The starting design was a 94-residue helical minibinder set against a lumazine-binding protein from Maricaulis, whose sequence here may represent a single domain. None of these binders was made or assayed, so all structures and effects on binding are predictions.

Target sequence: MNFLRLLCACLLLSSAGAAAQSIDDGSTFTDAESEIRAVISDYFWGRQAGDPEQLGRAFNLDNGQFAYVRRTDDGDSVVAMSLADFAARADGPLASPNDGRILSLDIVGDQMAFVKFELAGEPRTFIDYFVLYQVNGRWTIQSKTSAVFMHQDE

Starting binder sequence: MKMTKEEFKKKLKELKKKLLKVMERFGGHGGLFGDPEEYKEKVEEFKEEIKELVEEYFKDNPELKELFLEEVEKIKNLDDAYYVIIAIFLFLKQ

Predicted starting complex, target first:
């Protein structure tokens, strides 16, 4: 880590436990919950590393979709891209560490799940909603939507 | 014309504000929201704006100028640009 990144990293270390979420501790969870937490873990660590392969393991690359609201001075619009394209745009480690945590997890039998996920860092925090499907015995993220909250400089 | 420390800080603050607004528009790390070519253009614009401020303010201190320009050259995304601006602010507080 170069001098500037080391200096910024020291100032952004606000929570020692945030990067240590126990997403992969499945010893007390159902098989479905453990698998879903493993998928979210691939998403989180894939985002931290900027690793298209790890992100791709979390996603339905055939037809999974990411959608968000793009806000501009000329107006707002919903924009979408495939999760395959989202993963392919990953380009190396993030400039600073982020904290990830699952805020809620709702499982519908062995078919579908919803996850509310927080990815917190500077200068912004994302809240992601994920819908996951189990297809042929494998859970992946089918739908991702995001809200972004830019932190104020005060 | 010689830029004062206070003028430099003001210009950096204005640039940081502009940068944060653009980062929100492009959303994710690496410009996941929107057009990849537009994102690359914005990265180069901010990289050049930071470069110009560093060159002007540090013109009489070649060692510091070279130090910060080396970090400017490493900018590959808007998050990098943000952290270079923050590092300059931290230097100026000393």
């Amino acid at each position: 880590m170069n001098f500037l990144r080391l200096l910024c990293a020291c100032l952004l270390l606000s929570s020692a436990g945030a990067a240590a979420q126990s997403i992969d501790d499945g010893s007390t969870f159902t098989d479905a919950e453990s698998e879903i937490r493993a998928v979210i873990s691939d998403y989180f660590w894939g985002r931290q590393a900027g690793d298209p392969e790890q992100l791709g393991r979390a996603f339905n690359l055939d037809n999974g979709q990411f959608a968000y609201v793009r806000r501009t001075d000329d107006g707002d619009s919903v924009v979408a891209m495939s999760l395959a394209d989202f993963a392919a745009r990953a380009d190396g480690p993030l400039a600073s560490p982020n904290d990830g945590r699952i805020l809620s997890l709702d499982i519908v039998g062995d078919q579908m799940a919803f996850v509310k996920f927080e990815l917190a860092g500077e200068p912004r925090t994302f809240i992601d909603y994920f819908v996951l499907y189990q297809v042929n015995g494998r859970w992946t993220i089918q739908s991702k939507t995001s809200a972004v909250f830019m932190h104020q400089d005060e | 014309m010689k830029m004062t420390k206070e003028e430099f800080k003001k210009k950096l603050k204005e640039l940081k504000k502009k940068l944060l607004k653009v980062m929100e528009r492009f959303g994710g790390h690496g410009g996941l929201f929107g057009d990849p070519e537009e994102y690359k253009e914005k990265v180069e614009e901010f990289k050049e704006e930071i470069k110009e401020l560093v060159e002007e303010y540090f013109k009489d201190n070649p060692e510091l100028k070279e130090l910060f320009l080396e970090e400017v050259e490493k900018i590959k995304n808007l998050d990098d640009a943000y952290y270079v601006i923050i590092a300059i602010f931290l230097f100026l507080k000393q």

The binder's first helix lay against target Pro123 and Met150. A glycine-rich loop followed, running across the target's aromatic residues Phe66, Tyr68, Phe86 and Phe126. Salt bridges tied the binder's second helix to target Arg70 and its fourth helix to target Arg124.

The first mutant combined Asp79Trp and Leu90Val in the fourth helix. Asp79 had formed the salt bridge with target Arg124, while Leu90 had no consistent partner. The pair was predicted to weaken binding, and the binder could not be placed reliably. Losing the charge pair is a plausible cause, although the two mutations were not separated.

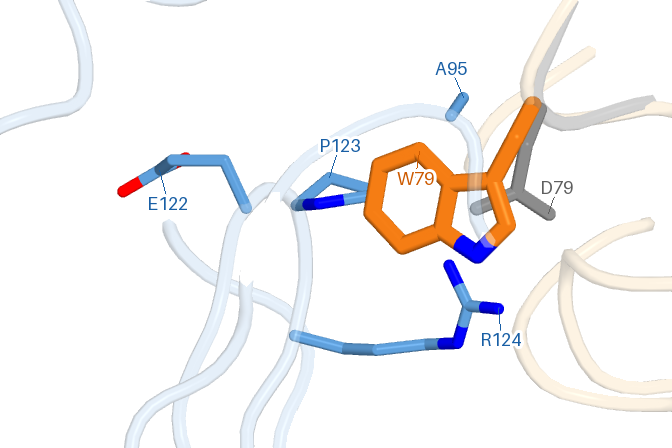
Asp79Trp overlaid on the earlier pose near target Glu122 and Arg124, with the old side chain gray, the new one orange and target residues blue. Throughout, dashed lines are the polar contacts of just the one model drawn; the text counts only contacts that most of the models share.

Met23Trp enlarged a first-helix residue that had rested on target Pro123. This mutation was predicted to destabilize the complex. No dependable arrangement emerged, but a rigid indole may have been too bulky for a space that suited flexible methionine.

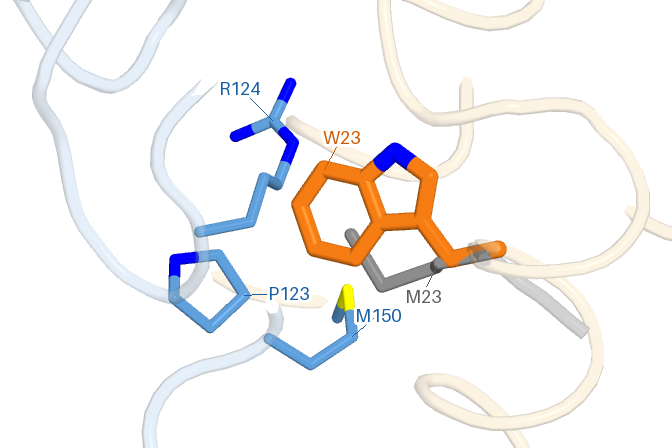
Met23Trp beside target Pro123, Arg124 and Met150.

Gly31Ala, Leu32Lys and Asp80Pro came together. In the loop, Gly31 and Leu32 had made backbone hydrogen bonds to target Arg89, and Leu32 also lay against that arginine and target Phe86. Asp80 had only grazed target Ala95. The set was predicted to impair binding and left the binder's position uncertain. A lysine near an arginine, a less flexible loop or a proline in the fourth helix could each have contributed.

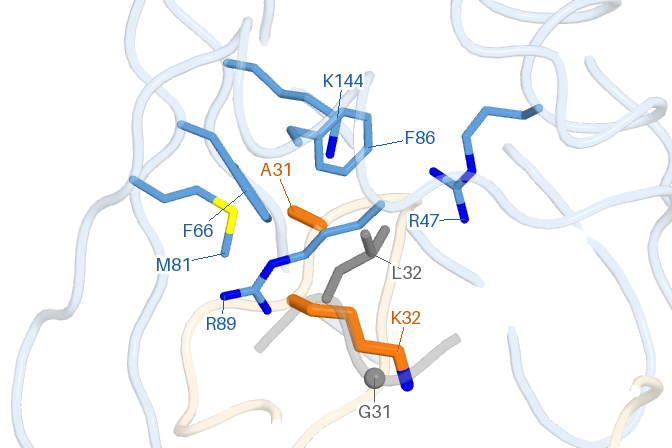
Leu32Lys and Gly31Ala overlaid on the earlier pose near target Phe86 and Arg89.

At the end of the first helix, Arg25Leu replaced an arginine that had touched target Thr72 and sat against the like charge of target Arg70. It was predicted to leave binding about the same, and the starting design was kept. Leucine touched the same neighbours and added a backbone hydrogen bond to Arg70. Removing the charge repulsion was apparently not enough.

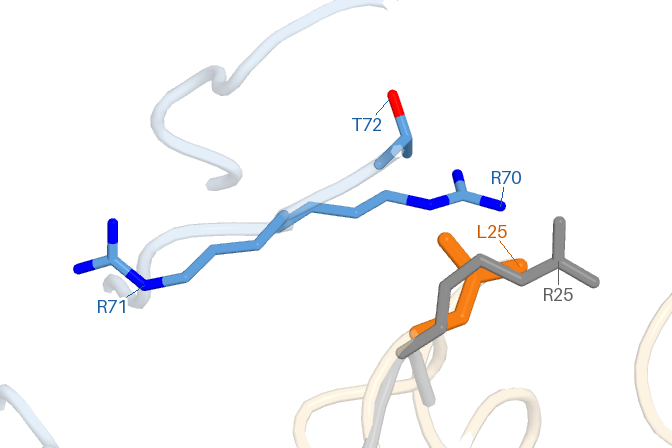
Arg25Leu next to target Arg70, Arg71 and Thr72.

The next mutant carried Glu24Leu, Gly27Trp and Glu71Leu. Glu24 had leaned on target Met150, the Gly27 backbone had bonded to target Arg124, and Glu71 made no lasting contact. Predicted binding hardly changed, and the mutations were dropped. Leu24 stayed on Met150, and Trp27 spread over target Phe66, Tyr68, Phe126, Ser146 and Val148. However, binder Gly34 lost its backbone bonds to target Tyr68 and Arg89, which may have offset the added packing.

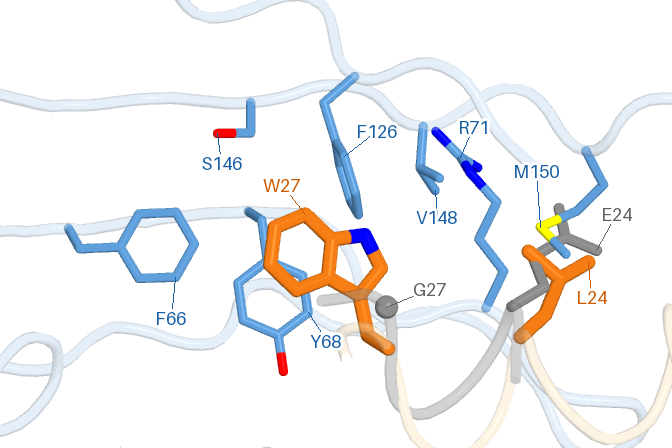
Gly27Trp and Glu24Leu with target Phe66, Tyr68, Phe126 and Met150.

Arg25Gly removed altogether the side chain that had lain against target Arg70 and Thr72. It was predicted to strengthen binding, and this mutant became the best design so far. The Gly25 backbone hydrogen-bonded to Arg70 and to the backbone of target Arg71, while binder Phe26 settled on Arg70. Since leucine had also removed the charge, the gain probably reflected a close approach or backbone shape that glycine allowed.

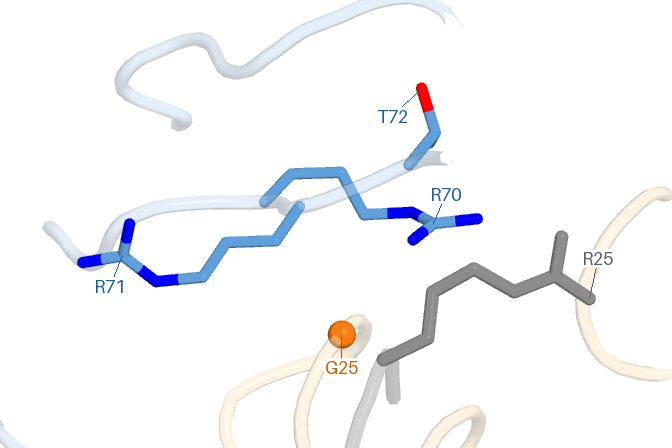
Arg25Gly alongside target Arg70, Arg71 and Thr72.

On this Gly25 background, His29Tyr changed a loop residue that had contacted target Phe66 and Phe126. The substitution was predicted to diminish binding. Tyrosine kept both partners, reached target Arg47 and Phe86, and hydrogen-bonded to target Lys144 and Ser146, but binder Gly25 lost its backbone bond to target Arg71. Fitting the larger ring may have pulled the nearby helix end out of place.

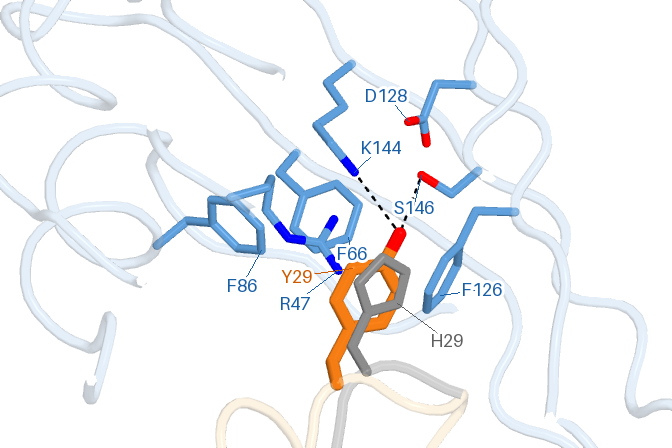
His29Tyr among target Phe66, Phe126, Lys144 and Ser146.

Gly28Pro and His29Ile altered adjacent loop positions. The Gly28 backbone had bonded to target Arg124, and His29 had met target Phe66 and Phe126. Together they were predicted to weaken binding. Pro28 took over those aromatic contacts and Ile29 lay against target Arg47 and Phe86, but the binder lost the Gly25 bond to target Arg71 and the Phe26 contact with target Arg70. Again, packing in the loop seemed to come at the helix end's expense.

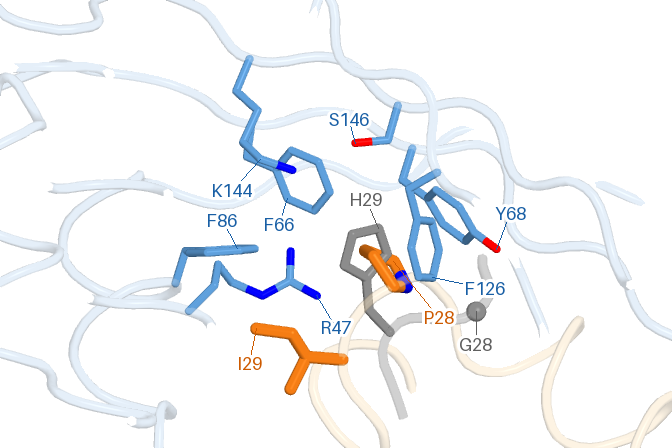
Gly28Pro and His29Ile with target Arg47, Phe66, Tyr68, Phe86 and Phe126.

Gly27Leu added a side chain where glycine had only skimmed target Tyr68, Val69, Phe126 and Val148. It was predicted to destabilize the complex severely, and no trustworthy placement was found. Size alone is a poor explanation, because tryptophan had been tolerated here in an earlier combination. Leucine's branched shape, or the different seating of the loop with Gly25, may have mattered.

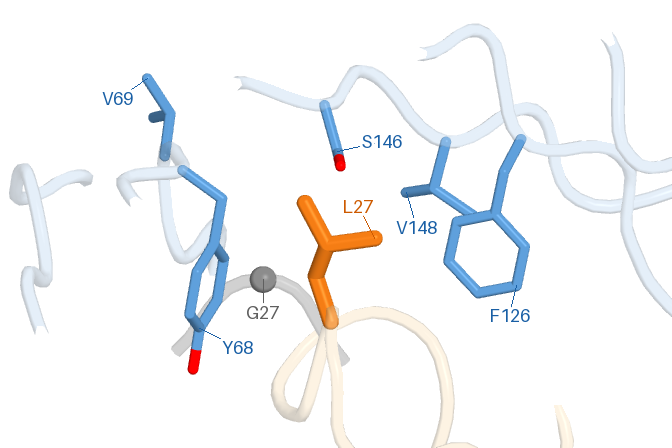
Gly27Leu near target Tyr68, Val69, Phe126 and Val148.

Phe33Met, Asp79Trp and Tyr83Leu were tried as a group. Phe33 had nestled among target Phe66, Tyr68, Met81 and Phe86, and Asp79 had paired with target Arg124. Tyr83 had touched target Ala95 and bonded to the backbone of target Glu122. This mutant was predicted to impair binding greatly, with no clear docking geometry. Giving up aromatic packing, a salt bridge and a hydrogen bond at once was probably too much.

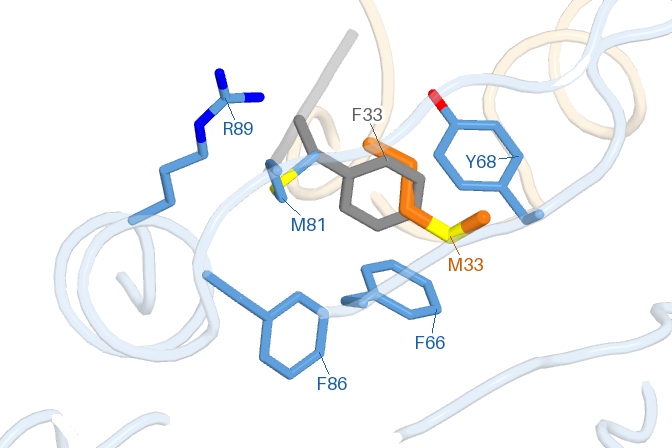
Phe33Met amid target Phe66, Tyr68, Met81 and Phe86.

His29Tyr then returned alongside Leu32Gln. His29 had rested on target Phe66 and Phe126, while Leu32 by now held target Arg89 only through its backbone. The pair was predicted to boost binding substantially, and both joined Gly25 in the best design so far. Tyr29 sat among target Phe66, Tyr68, Phe86 and Phe126 and hydrogen-bonded to target Lys144 and Ser146. Gln32 kept the backbone bond and lay along Arg89, and this time the Gly25 bond to target Arg71 survived. As tyrosine alone had been unfavorable, glutamine may have let the loop accommodate the ring, although Leu32Gln was never tried by itself.

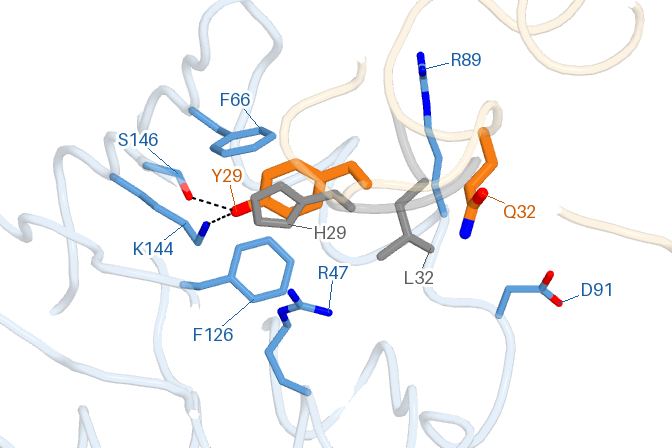
His29Tyr and Leu32Gln with target Phe66, Arg89, Phe126, Lys144 and Ser146.

Glu24Ile and Phe26His flanked binder Gly25, where Glu24 had touched target Met150 and Phe26 had covered target Arg70. The combination was predicted to diminish binding sharply. Both new residues kept those partners, yet Gly25 lost its bond to Arg70 and binder Tyr29 left target Phe86. A beta-branched residue in the helix, or a more polar ring against arginine, could have disturbed the fit.

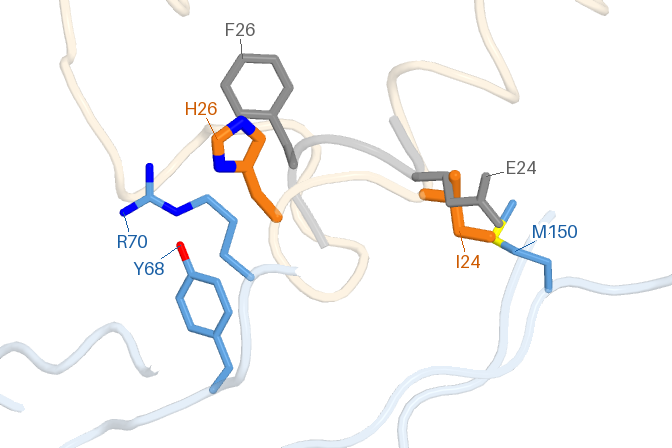
Phe26His and Glu24Ile near target Tyr68, Arg70 and Met150, with the old binder overlaid on the new pose.

In the fourth helix, Asp80Phe, Tyr83Ala and Leu90Met were combined. Only Tyr83 had engaged the target consistently, through target Ala95 and the Glu122 backbone. These mutations were predicted to weaken binding markedly. Phe80 reached Ala95, which Ala83 scarcely met, and the binder shifted, breaking the Gly25 bond to target Arg71. The tyrosine may have helped fix the binder's orientation, though its role was not isolated.

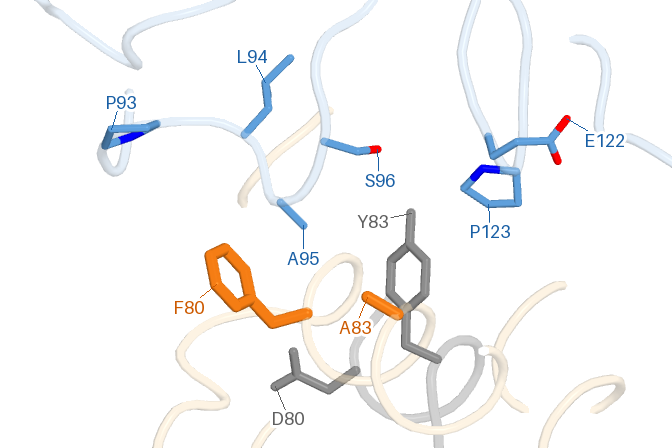
Tyr83Ala and Asp80Phe beside target Ala95, Ser96 and Glu122.

Another mutant brought together Pro36Leu and Glu38Asn in the second helix and Ile86Glu in the fourth. Glu38 had formed a salt bridge with target Arg70, and the other two had no regular partner. The trio was predicted to stabilize the complex and was carried into the best design so far. Asn38 only brushed Arg70, and binder Asp35 took over the salt bridge, while Leu36 and Glu86 stayed out of regular contact. Asp35 may have been the better-placed partner, but the contacts do not show which mutation was responsible.

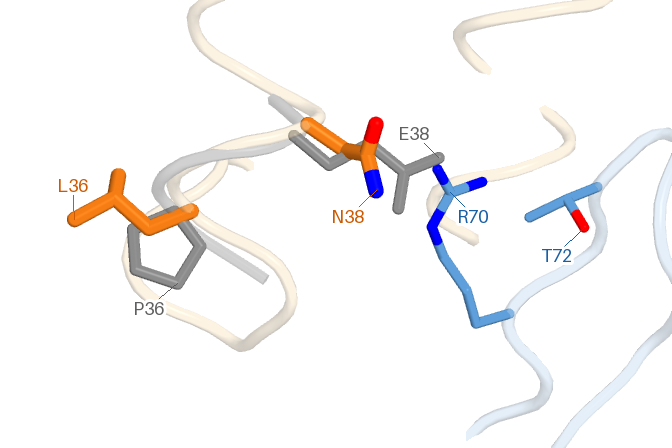
Glu38Asn and Pro36Leu with target Arg70 and Thr72.

Gly28Ser was paired with Asp79Gln. Gly28 had lightly touched target Arg124, Phe126 and Val148, and Asp79 still held its salt bridge to Arg124. The result was predicted to impair binding severely, and the binder found no well-defined position. Neutral glutamine cannot replace a charge pair, and serine may have crowded the loop; either could explain the loss.

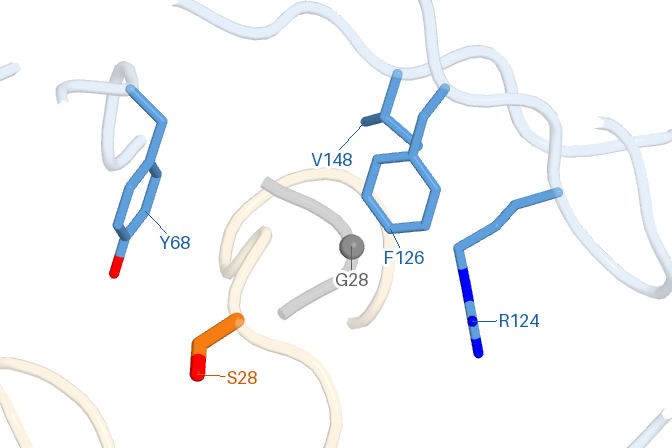
Gly28Ser overlaid on the earlier pose near target Arg124, Phe126 and Val148.

Asp35Pro replaced the loop aspartate that now lay against target Arg70 and balanced its charge. This change was predicted to destabilize the complex. Proline touched target Tyr68 instead, while binder Gly25 lost its bond to Arg70 and binder Gln32 let go of target Arg89. The missing salt bridge and a stiffer backbone probably both played a part.

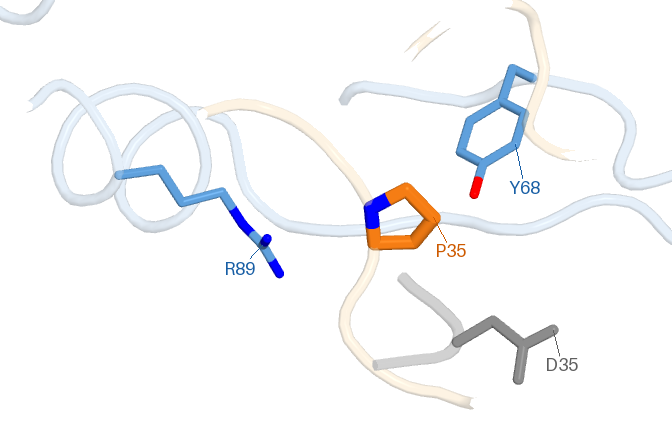
Asp35Pro near target Tyr68 and Arg89, with the old binder overlaid on the new pose.

Gly25Ala added a methyl group to the residue whose backbone had bonded to target Arg70 and Arg71. It was predicted to diminish binding greatly. Alanine hardly reached either arginine, and more distant hydrogen bonds also disappeared, from binder Phe33 to target Tyr68 and from binder Tyr82 and Tyr83 to target Glu122. The fit against this strand seemed to depend on glycine's small size or its backbone freedom.

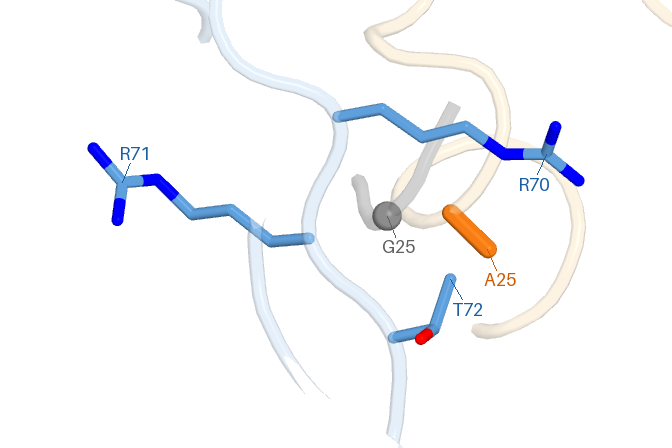
Gly25Ala beside target Arg70, Arg71 and Thr72.

Gly25Leu, Phe33Lys and Asn38Phe were introduced together. Gly25 had bonded to target Arg70 and Arg71, and Asn38 had just grazed Arg70. Phe33 had lain on target Phe86 and Arg89, with its backbone bonded to target Tyr68. The mutant was predicted to weaken binding. Leu25 touched Arg70 but turned its backbone bond to Tyr68, Lys33 bonded to the backbones of Phe86 and Arg89, and Phe38 found no stable partner. The new polar contacts apparently did not make up for glycine's hold on the strand, though any of the three mutations may have contributed.

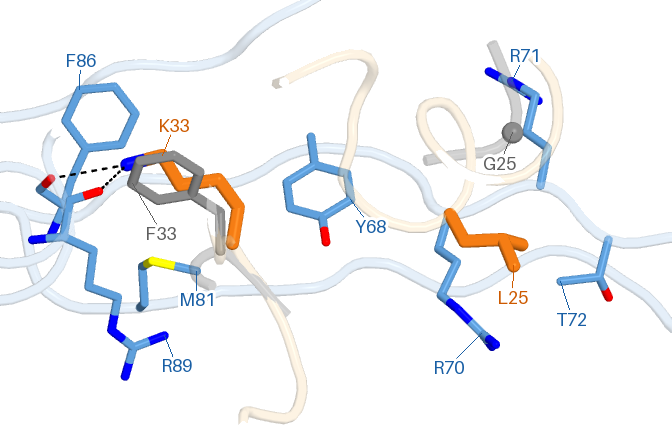
Phe33Lys and Gly25Leu with target Tyr68, Arg70, Phe86 and Arg89.

The best design overall carried Arg25Gly, His29Tyr, Leu32Gln, Pro36Leu, Glu38Asn and Ile86Glu. Together these were predicted to improve binding greatly over the start, with a confidently modelled interface.

Final binder sequence: MKMTKEEFKKKLKELKKKLLKVMEGFGGYGGQFGDLENYKEKVEEFKEEIKELVEEYFKDNPELKELFLEEVEKIKNLDDAYYVIEAIFLFLKQ

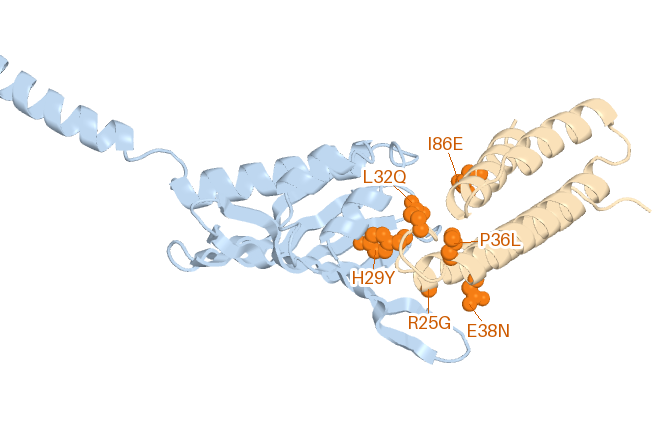
The whole final complex, with the target pale blue, the binder pale orange and side chains that differ from the start as orange spheres.

Against this target, the predictions favored glycine at binder position 25, where the backbone met target Arg70 and Arg71. They favored tyrosine at 29, filling the aromatic patch and bonding to target Lys144 and Ser146, when glutamine at 32 accompanied it along target Arg89. Aspartates at binder positions 35 and 79 suited target Arg70 and Arg124. The binder's aromatic Phe26, Phe33 and Tyr83 also appeared worth keeping, although they, like Asp79, were changed only in combinations.

The predictions argued against adding a side chain at 25, leucine at 27, tryptophan at 23 or proline at 35, and against removing the acidic partners of the target's arginines. Extra packing in the loop was favored only when the backbone bonds at the end of the first helix stayed intact.